The target is the anti-sigma factor antagonist from Brevibacillus.

Target sequence: MDLLIQTTSLETEHRVVLGGDIDAFTAPKVKETLMSLVTKPDINHITVDLEAVEYMDSTGIGIFIGIMKECFQRNRTFEVHKMSPRVERLFRITGLYDHIAIRKGESE

Starting binder sequence: NPNIVLTLQAKFNAKGEAKYTTILRGQTHHFENADAMADFVIASQQSDDEDTVYEAILLSELIAGRFEERGEHPKVVARLKEGVRKAKARLRQ

Predicted starting complex, target first:
């Protein structure tokens, strides 16, 4: 499995579970999915669960930066859940960690 | 319906081909491709159980929306939308 995308929807809230590798090969599908959700008129809140993400590179980070900026522009809320320590370090090094809502290990 | 939770999972391989999982009436269903998933949800729209029909309609709309967002499976999208139209007409009777 190179990429997993699961979308669960309830009213104006959407939960996206990602898994596998988020790199230049797989990133377009992730971007299309997240960007489409953020730009819809009836979306208020998006959560992304990264527990099953094994690898993320700079292309993947660029998607999350773009999504965060779009959410800010549209007054949508955006949370990231269950990052691995390695992915979390990447978010911290790039400065993205300080600009998103993050939840660790929380059951939904 | 604001209280119904709708779920669609896609697992993509290296070639970009996907297998799908969805939940209907609390039961998990796995499909080898988009056509197989469409066959299932369209058949579910024809159930004798109106709650199953209603949920299948909403699930069909979710699936079609996700496919349209990614520009995927336009023929499956068309099949799902036509099934939804027919199922909604049947519920009014």
């Amino acid at each position: 499995m190179d990429l997993l995308i699961q979308t669960t929807s309830l009213e104006t809230e959407h939960r996206v579970v990602l898994g596998g590798d988020i790199d230049a090969f797989t990133a377009p599908k992730v971007k299309e999915t997240l960007m489409s959700l953020v730009t819809k008129p009836d979306i208020n809140h998006i959560t992304v669960d990264l527990e099953a993400v094994e690898y993320m590179d700079s292309t993947g980070i660029g998607i999350f930066i773009g999504i965060m900026k779009e959410c800010f522009q549209r007054n949508r809320t955006f949370e990231v859940h269950k990052m691995s320590p390695r992915v979390e370090r990447l978010f911290r090094i790039t400065g993205l960690y300080d600009h998103i809502a993050i939840r660790k290990g929380e059951s939904e | 319906n604001p209280n119904i939770v709708l779920t669609l999972q896609a697992k993509f391989n290296a070639k970009g081909e996907a297998k799908y999982t969805t939940i209907l009436r609390g039961q998990t269903h796995h499909f080898e491709n988009a056509d197989a998933m469409a066959d299932f949800v369209i058949a579910s729209q024809q159930s004798d159980d109106e709650d199953t029909v209603y949920e299948a309609i909403l699930l069909s709309e979710l699936i079609a929306g996700r496919f349209e967002e990614r520009g995927e499976h336009p023929k499956v999208v068309a099949r799902l939308k036509e099934g939804v139209r027919k199922a909604k007409a049947r519920l009014r009777q």

All structures and effects of substitutions described here are computed predictions, not measurements.

## Variant 1

Problem: With the starting binder as the parent sequence, what do L8R and R66L do?

Solution: Predicted binding is greatly reduced. In the binder's first strand, L8 makes a backbone hydrogen bond with target T7, while R66, in its second helix, lies near the like charge of target K40. The variant has no reliable pose, so any relief of that repulsion seems to be outweighed.

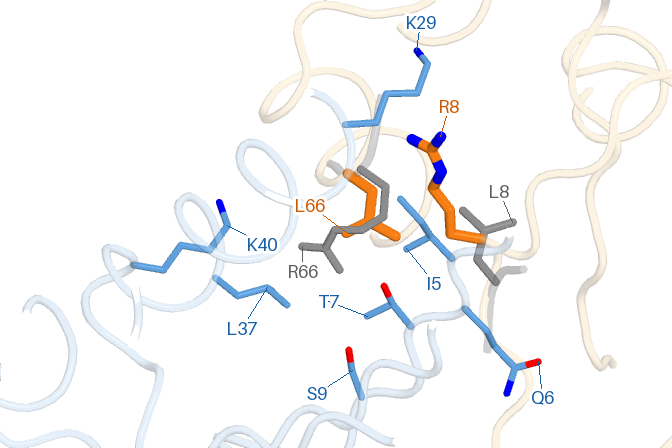
R66L and L8R overlaid on the parent pose, with old side chains gray, new ones orange and target residues, including T7 and K40, blue. Here and below, any dashes link polar atoms that lie close in one sampled model; a bond that most other predictions lack is treated as absent in the text.

## Variant 2

Problem: How do Q9S and F12V affect the binder?

Solution: It is predicted to bind far more weakly. Q9 packs against target L4 and Q6, hydrogen bonding to the latter, and F12 rests against target L3, I5 and K29. The variant cannot be placed with confidence, perhaps because smaller side chains cover less of this surface.

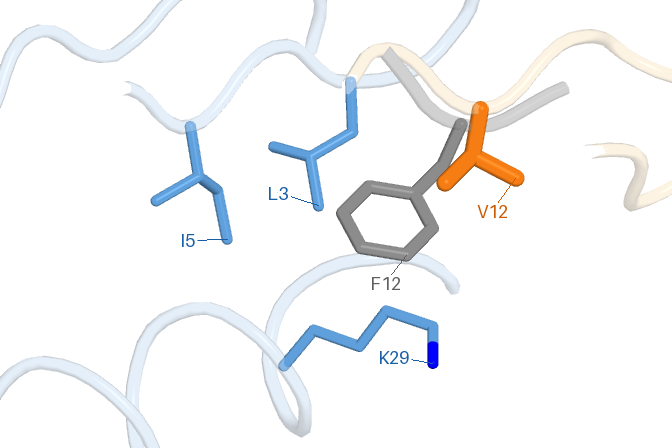
F12V overlaid on the parent pose, beside target L3, I5 and K29.

## Variant 3

Problem: What follows from T7N and E72Q?

Solution: Predicted binding falls sharply. Binder T7 hydrogen bonds to target T8, and loop residue E72 forms a salt bridge with target K29. Neutral glutamine cannot keep that charge pair, though either substitution could account for the now uncertain pose.

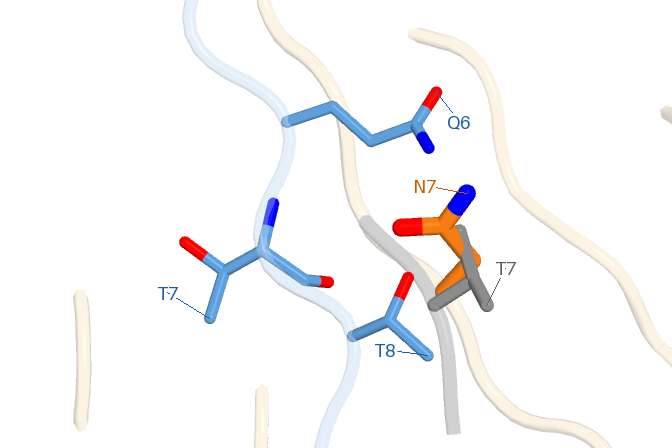
T7N overlaid on the parent pose, beside target Q6, T7 and T8.

## Variant 4

Problem: What does E72W do alone?

Solution: The variant is predicted to bind far worse. A bulky, uncharged ring replaces the carboxylate paired with target K29, and no dependable pose remains. This suggests that the salt bridge matters, although size may contribute.

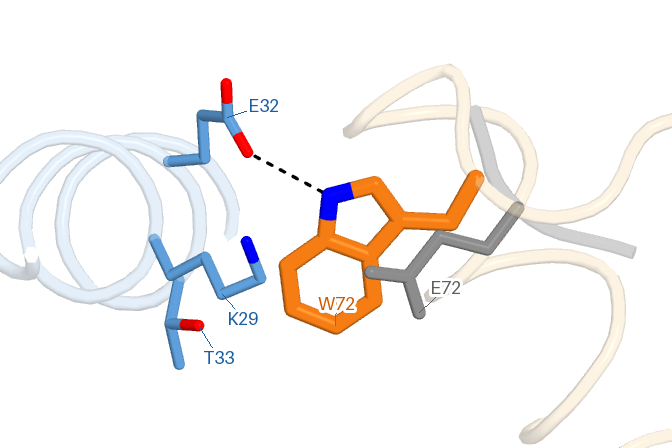
E72W with target K29, E32 and T33.

## Variant 5

Problem: How does the binder fare with P2H and F12E?

Solution: Predicted binding is reduced. P2 only grazes target L10 and E11, whereas F12 covers the hydrophobic target residues L3 and I5. The new pose is uncertain, but a charged group probably suits that patch poorly.

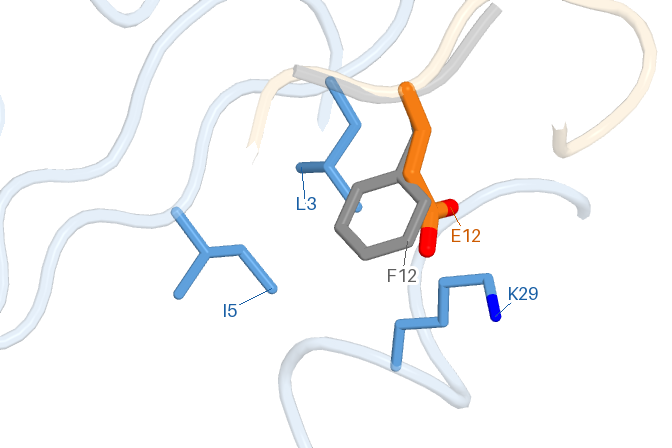
F12E overlaid on the parent pose, beside target L3, I5 and K29.

## Variant 6

Problem: What is the effect of L6R with E69Q?

Solution: The binder is predicted to bind much more weakly. L6 pairs through its backbone with target S9, and E69 hydrogen bonds to target S36. Both new residues could in principle keep those bonds, and without a reliable pose the cause is unclear.

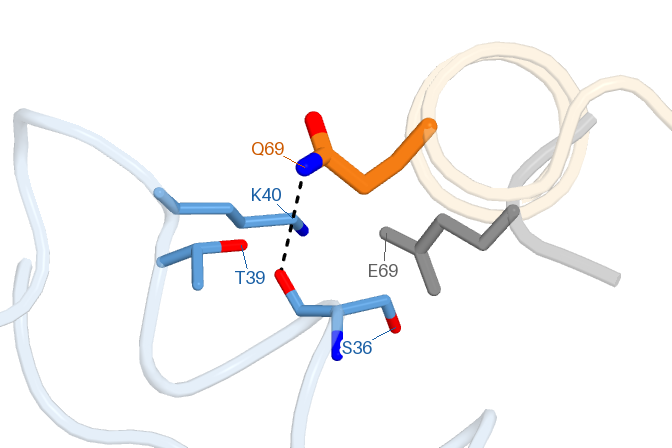
E69Q with target S36, T39 and K40.

## Variant 7

Problem: What happens with N3D and V5W?

Solution: Predicted binding is greatly reduced. Both loop residues originally brush target L10, and V5 also skims target T8 and S9. The variant has no trustworthy pose, which such light contacts do not explain.

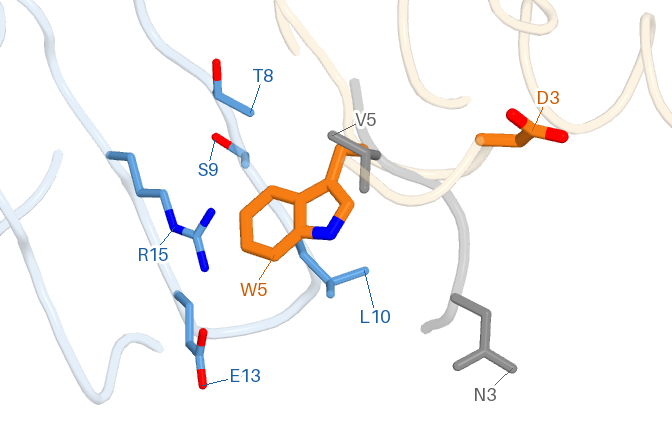
V5W and N3D with target T8, S9 and L10.

## Variant 8

Problem: How do I4W and R66T compare with the parent sequence?

Solution: This variant is predicted to bind worse. I4 lightly touches target S9 and L10. Threonine at 66 removes the positive charge near target K40, yet the pose is uncertain, so removing that charge appears insufficient in this pairing.

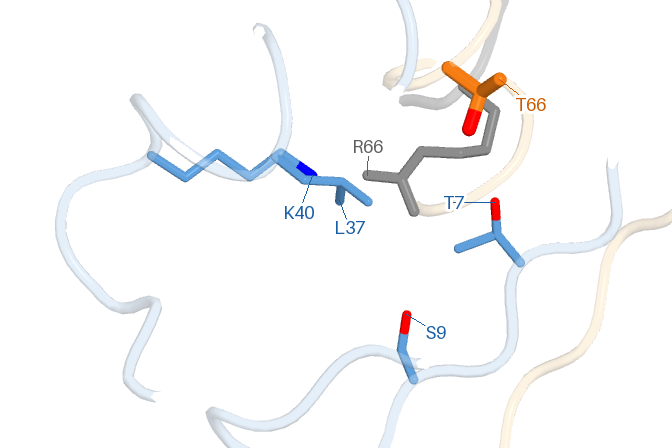
R66T with target T7, S9, L37 and K40.

## Variant 9

Problem: What do L6E and F12Q do together?

Solution: Predicted binding drops steeply. Binder L6 and F12 lie toward opposite ends of the paired strand, at target S9 and L3. Making both polar may loosen the pairing, and no convincing pose emerges.

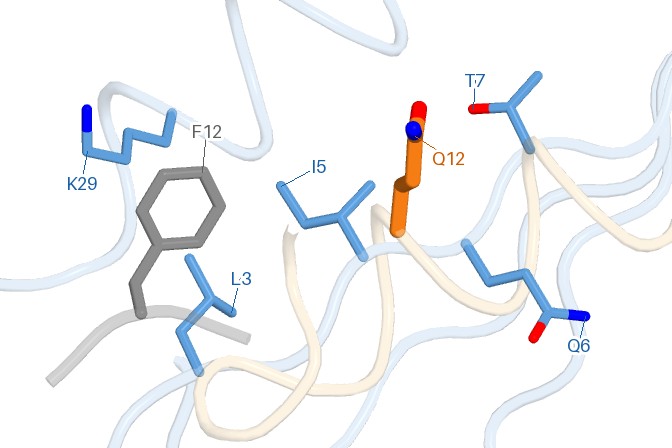
F12Q overlaid on the parent pose, beside target L3, I5 and K29.

## Variant 10

Problem: What is the effect of A10E?

Solution: The variant is predicted to bind more tightly and becomes the parent sequence. Glutamate keeps alanine's backbone hydrogen bond with target I5 and adds no contact, so the contacts leave the gain unexplained.

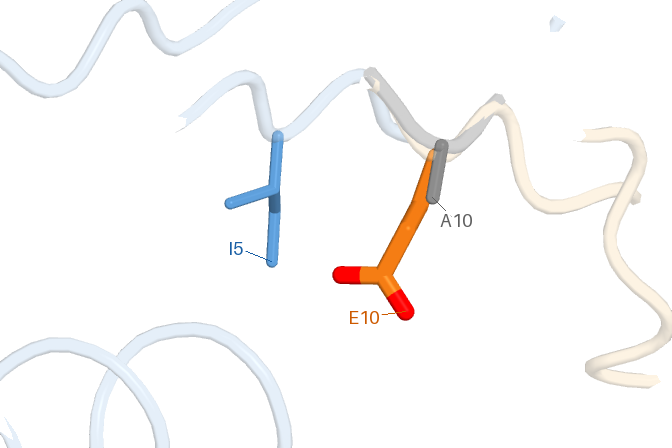
A10E with target I5.

## Variant 11

Problem: What follows from V5Q and L6V?

Solution: Predicted binding is improved, and both substitutions are carried forward. Q5 packs against target T8 and L10, which V5 only grazed, and V6 keeps the backbone bond to target S9. Elsewhere, E69 loses its hydrogen bond to target S36 but meets target E32, and R70 settles against target K29. Glutamine's reach or valine's preference for strands may help.

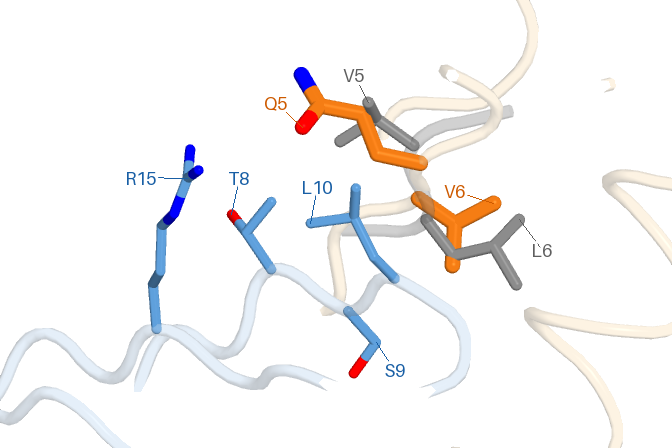
V5Q and L6V with target T8, S9, L10 and R15.

## Variant 12

Problem: How does the binder respond to T7D and G16D?

Solution: It is predicted to bind far worse. Binder T7 contacts target Q6 and T8, while G16, in the second strand, just reaches target K29. The pose becomes unreliable, possibly because aspartate is poorly suited to strands.

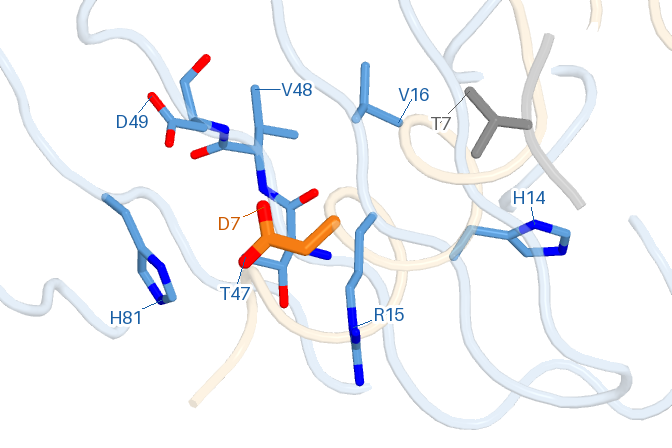
T7D overlaid on the parent pose, with target H14, R15, V16 and D49.

## Variant 13

Problem: What does V6K do alone?

Solution: Predicted binding is greatly reduced. V6 pairs with the backbone of target S9, but lysine leaves no dependable pose. Together with the earlier variants carrying arginine or glutamate here, this suggests that the position tolerates charge poorly.

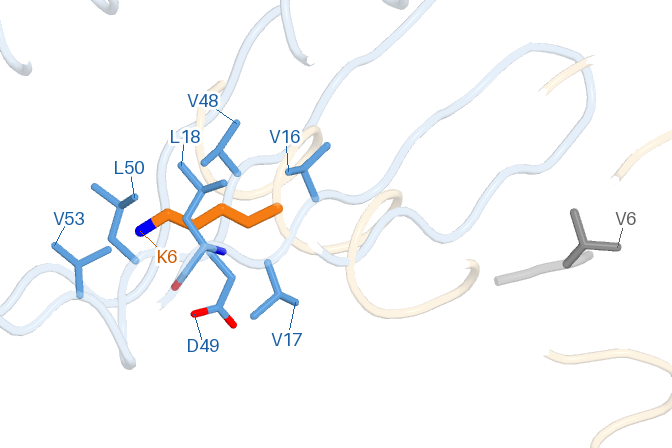
V6K overlaid on the parent pose, with target V16, V17, L18 and D49.

## Variant 14

Problem: What happens with T7H and E69N?

Solution: The variant is predicted to bind more weakly. H7 preserves the contacts with target Q6 and T8. However, E69 lay against target E32, M35 and S36, and the shorter N69 reaches only S36. R70 also stops packing against target K29 while lying near its like charge. The loss may therefore arise along the helix.

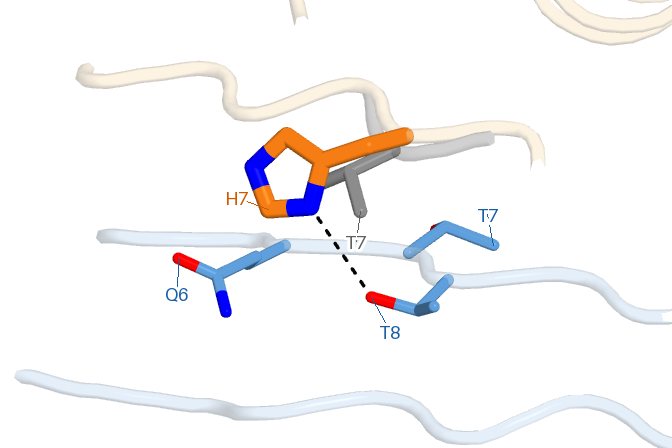
T7H with target Q6, T7 and T8.

## Variant 15

Problem: How does the binder fare with I4Y and L58M?

Solution: It is predicted to bind better, and both substitutions join the parent sequence. L58 scarcely reached target S9, whereas M58 packs against target S9 and L10. Y4 remains peripheral, adding a light touch on target E11. Flexible methionine may fit this surface more closely, though its effect is not isolated.

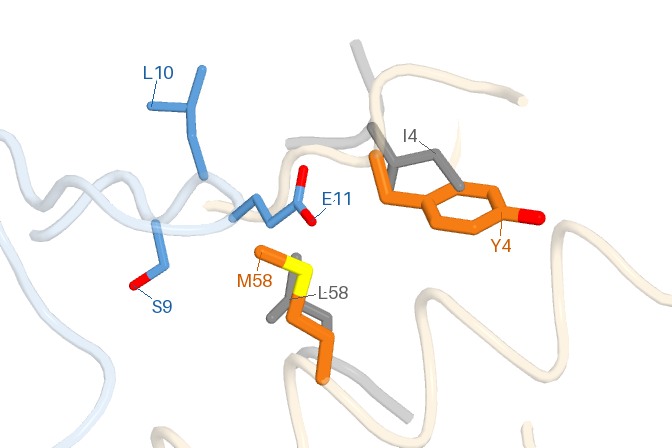
L58M and I4Y with target S9, L10 and E11.

## Variant 16

Problem: What do L8M and L62A do together?

Solution: Predicted binding falls sharply. M8 retains the backbone bond to target T7, but A62 loses leucine's packing against that residue, and E69 loses contact with target M35. Alanine plausibly leaves a gap between helix and target.

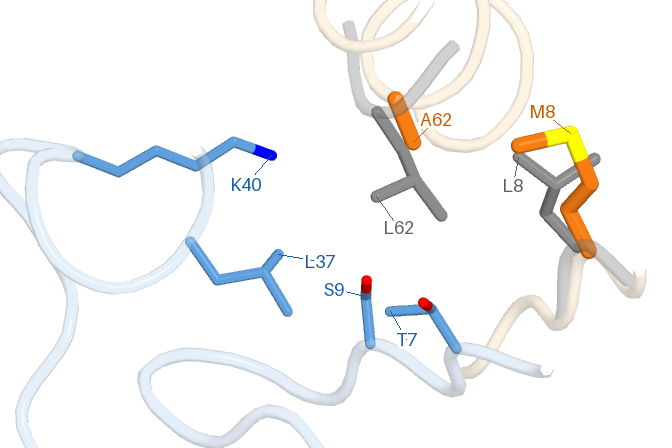
L8M and L62A with target T7, S9, L37 and K40.

## Variant 17

Problem: What is the effect of T7D with R66Y?

Solution: The binder is predicted to bind much more weakly. In the current parent sequence, R66 hydrogen bonds to target T7 and S36 and rests on target T33, while binder T7 bonds to target T8. No reliable pose remains. Both variants with T7D fare badly, so tyrosine need not be the cause.

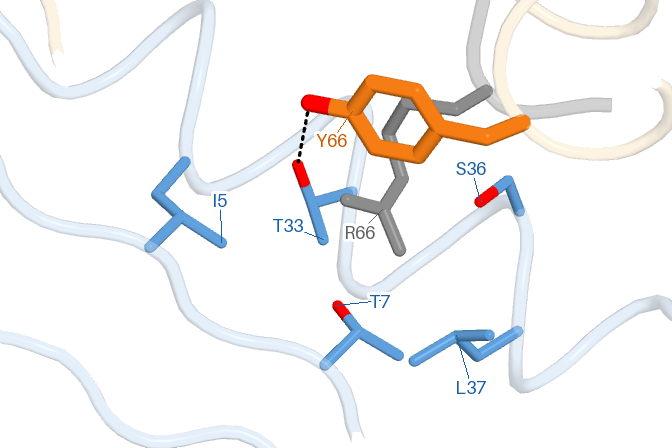
R66Y with target T7, T33, S36 and L37.

## Variant 18

Problem: What follows from V6F and N13V?

Solution: Predicted binding is greatly reduced. F6 keeps the backbone bond and adds packing against target S9, while position 13 still only brushes target D2. However, binder Q5, K11 and M58 lose their packing against target L10, L4 and S9, respectively. The large ring may displace its neighbors.

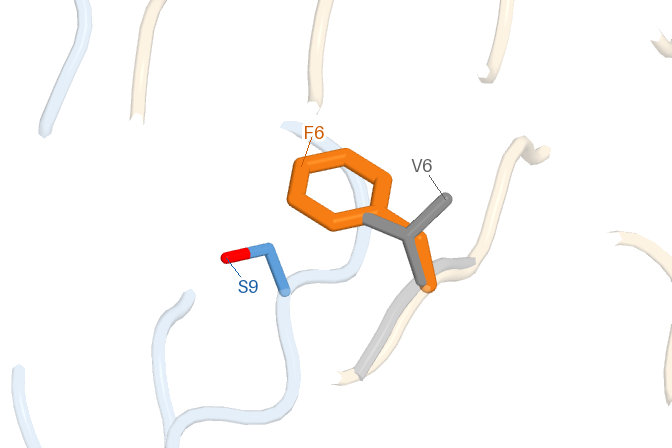
V6F with target S9.

## Variant 19

Problem: How does the binder respond to R66I and E69A?

Solution: It is predicted to bind more tightly, and both substitutions are kept. I66 gives up arginine's hydrogen bonds but stays against target T33, and A69 keeps only the contact with target E32. E61 gains a hydrogen bond involving backbone with target K40, while R70 loses its packing against target K29 and sits near that like charge. Smaller nonpolar side chains may let the helix settle differently, but neither substitution can be credited alone.

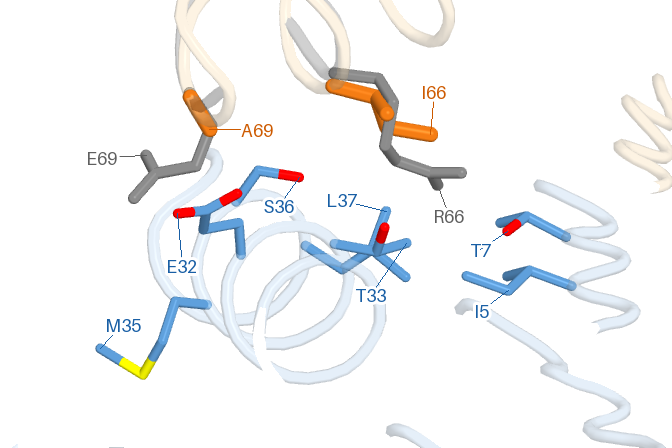
R66I and E69A with target E32, T33, M35 and S36.

## What the predictions favor

The best design carries I4Y, V5Q, L6V, A10E, L58M, R66I and E69A, and is predicted to bind far better than the starting binder.

Final sequence: NPNYQVTLQEKFNAKGEAKYTTILRGQTHHFENADAMADFVIASQQSDDEDTVYEAIMLSELIAGIFEARGEHPKVVARLKEGVRKAKARLRQ

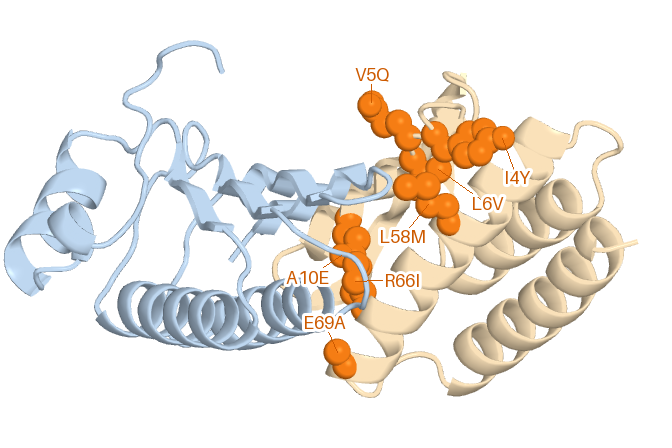
The final complex, with the target pale blue, the binder pale orange and substituted side chains as orange spheres.

The predictions favor a binder strand whose positions 6, 8, 10 and 12 pair with the backbone of target S9, T7, I5 and L3. Along it, they prefer a compact nonpolar residue at 6, threonine at 7 and glutamine at 9 for hydrogen bonds, glutamate over alanine at 10, and phenylalanine at 12 over the hydrophobic patch. Just before the strand, Q5 extends the packing.

On the second helix, the favored combination is nonpolar: M58, L62, I66 and a small A69. Beyond it, an acidic residue at 72 complements target K29.

The predictions argue against charge or a large ring at 6, aspartate at 7, small or polar residues at 12, shortening L62 and losing the charge at 72. Only A10E, V6K and E72W are tested alone, so the other preferences are less certain.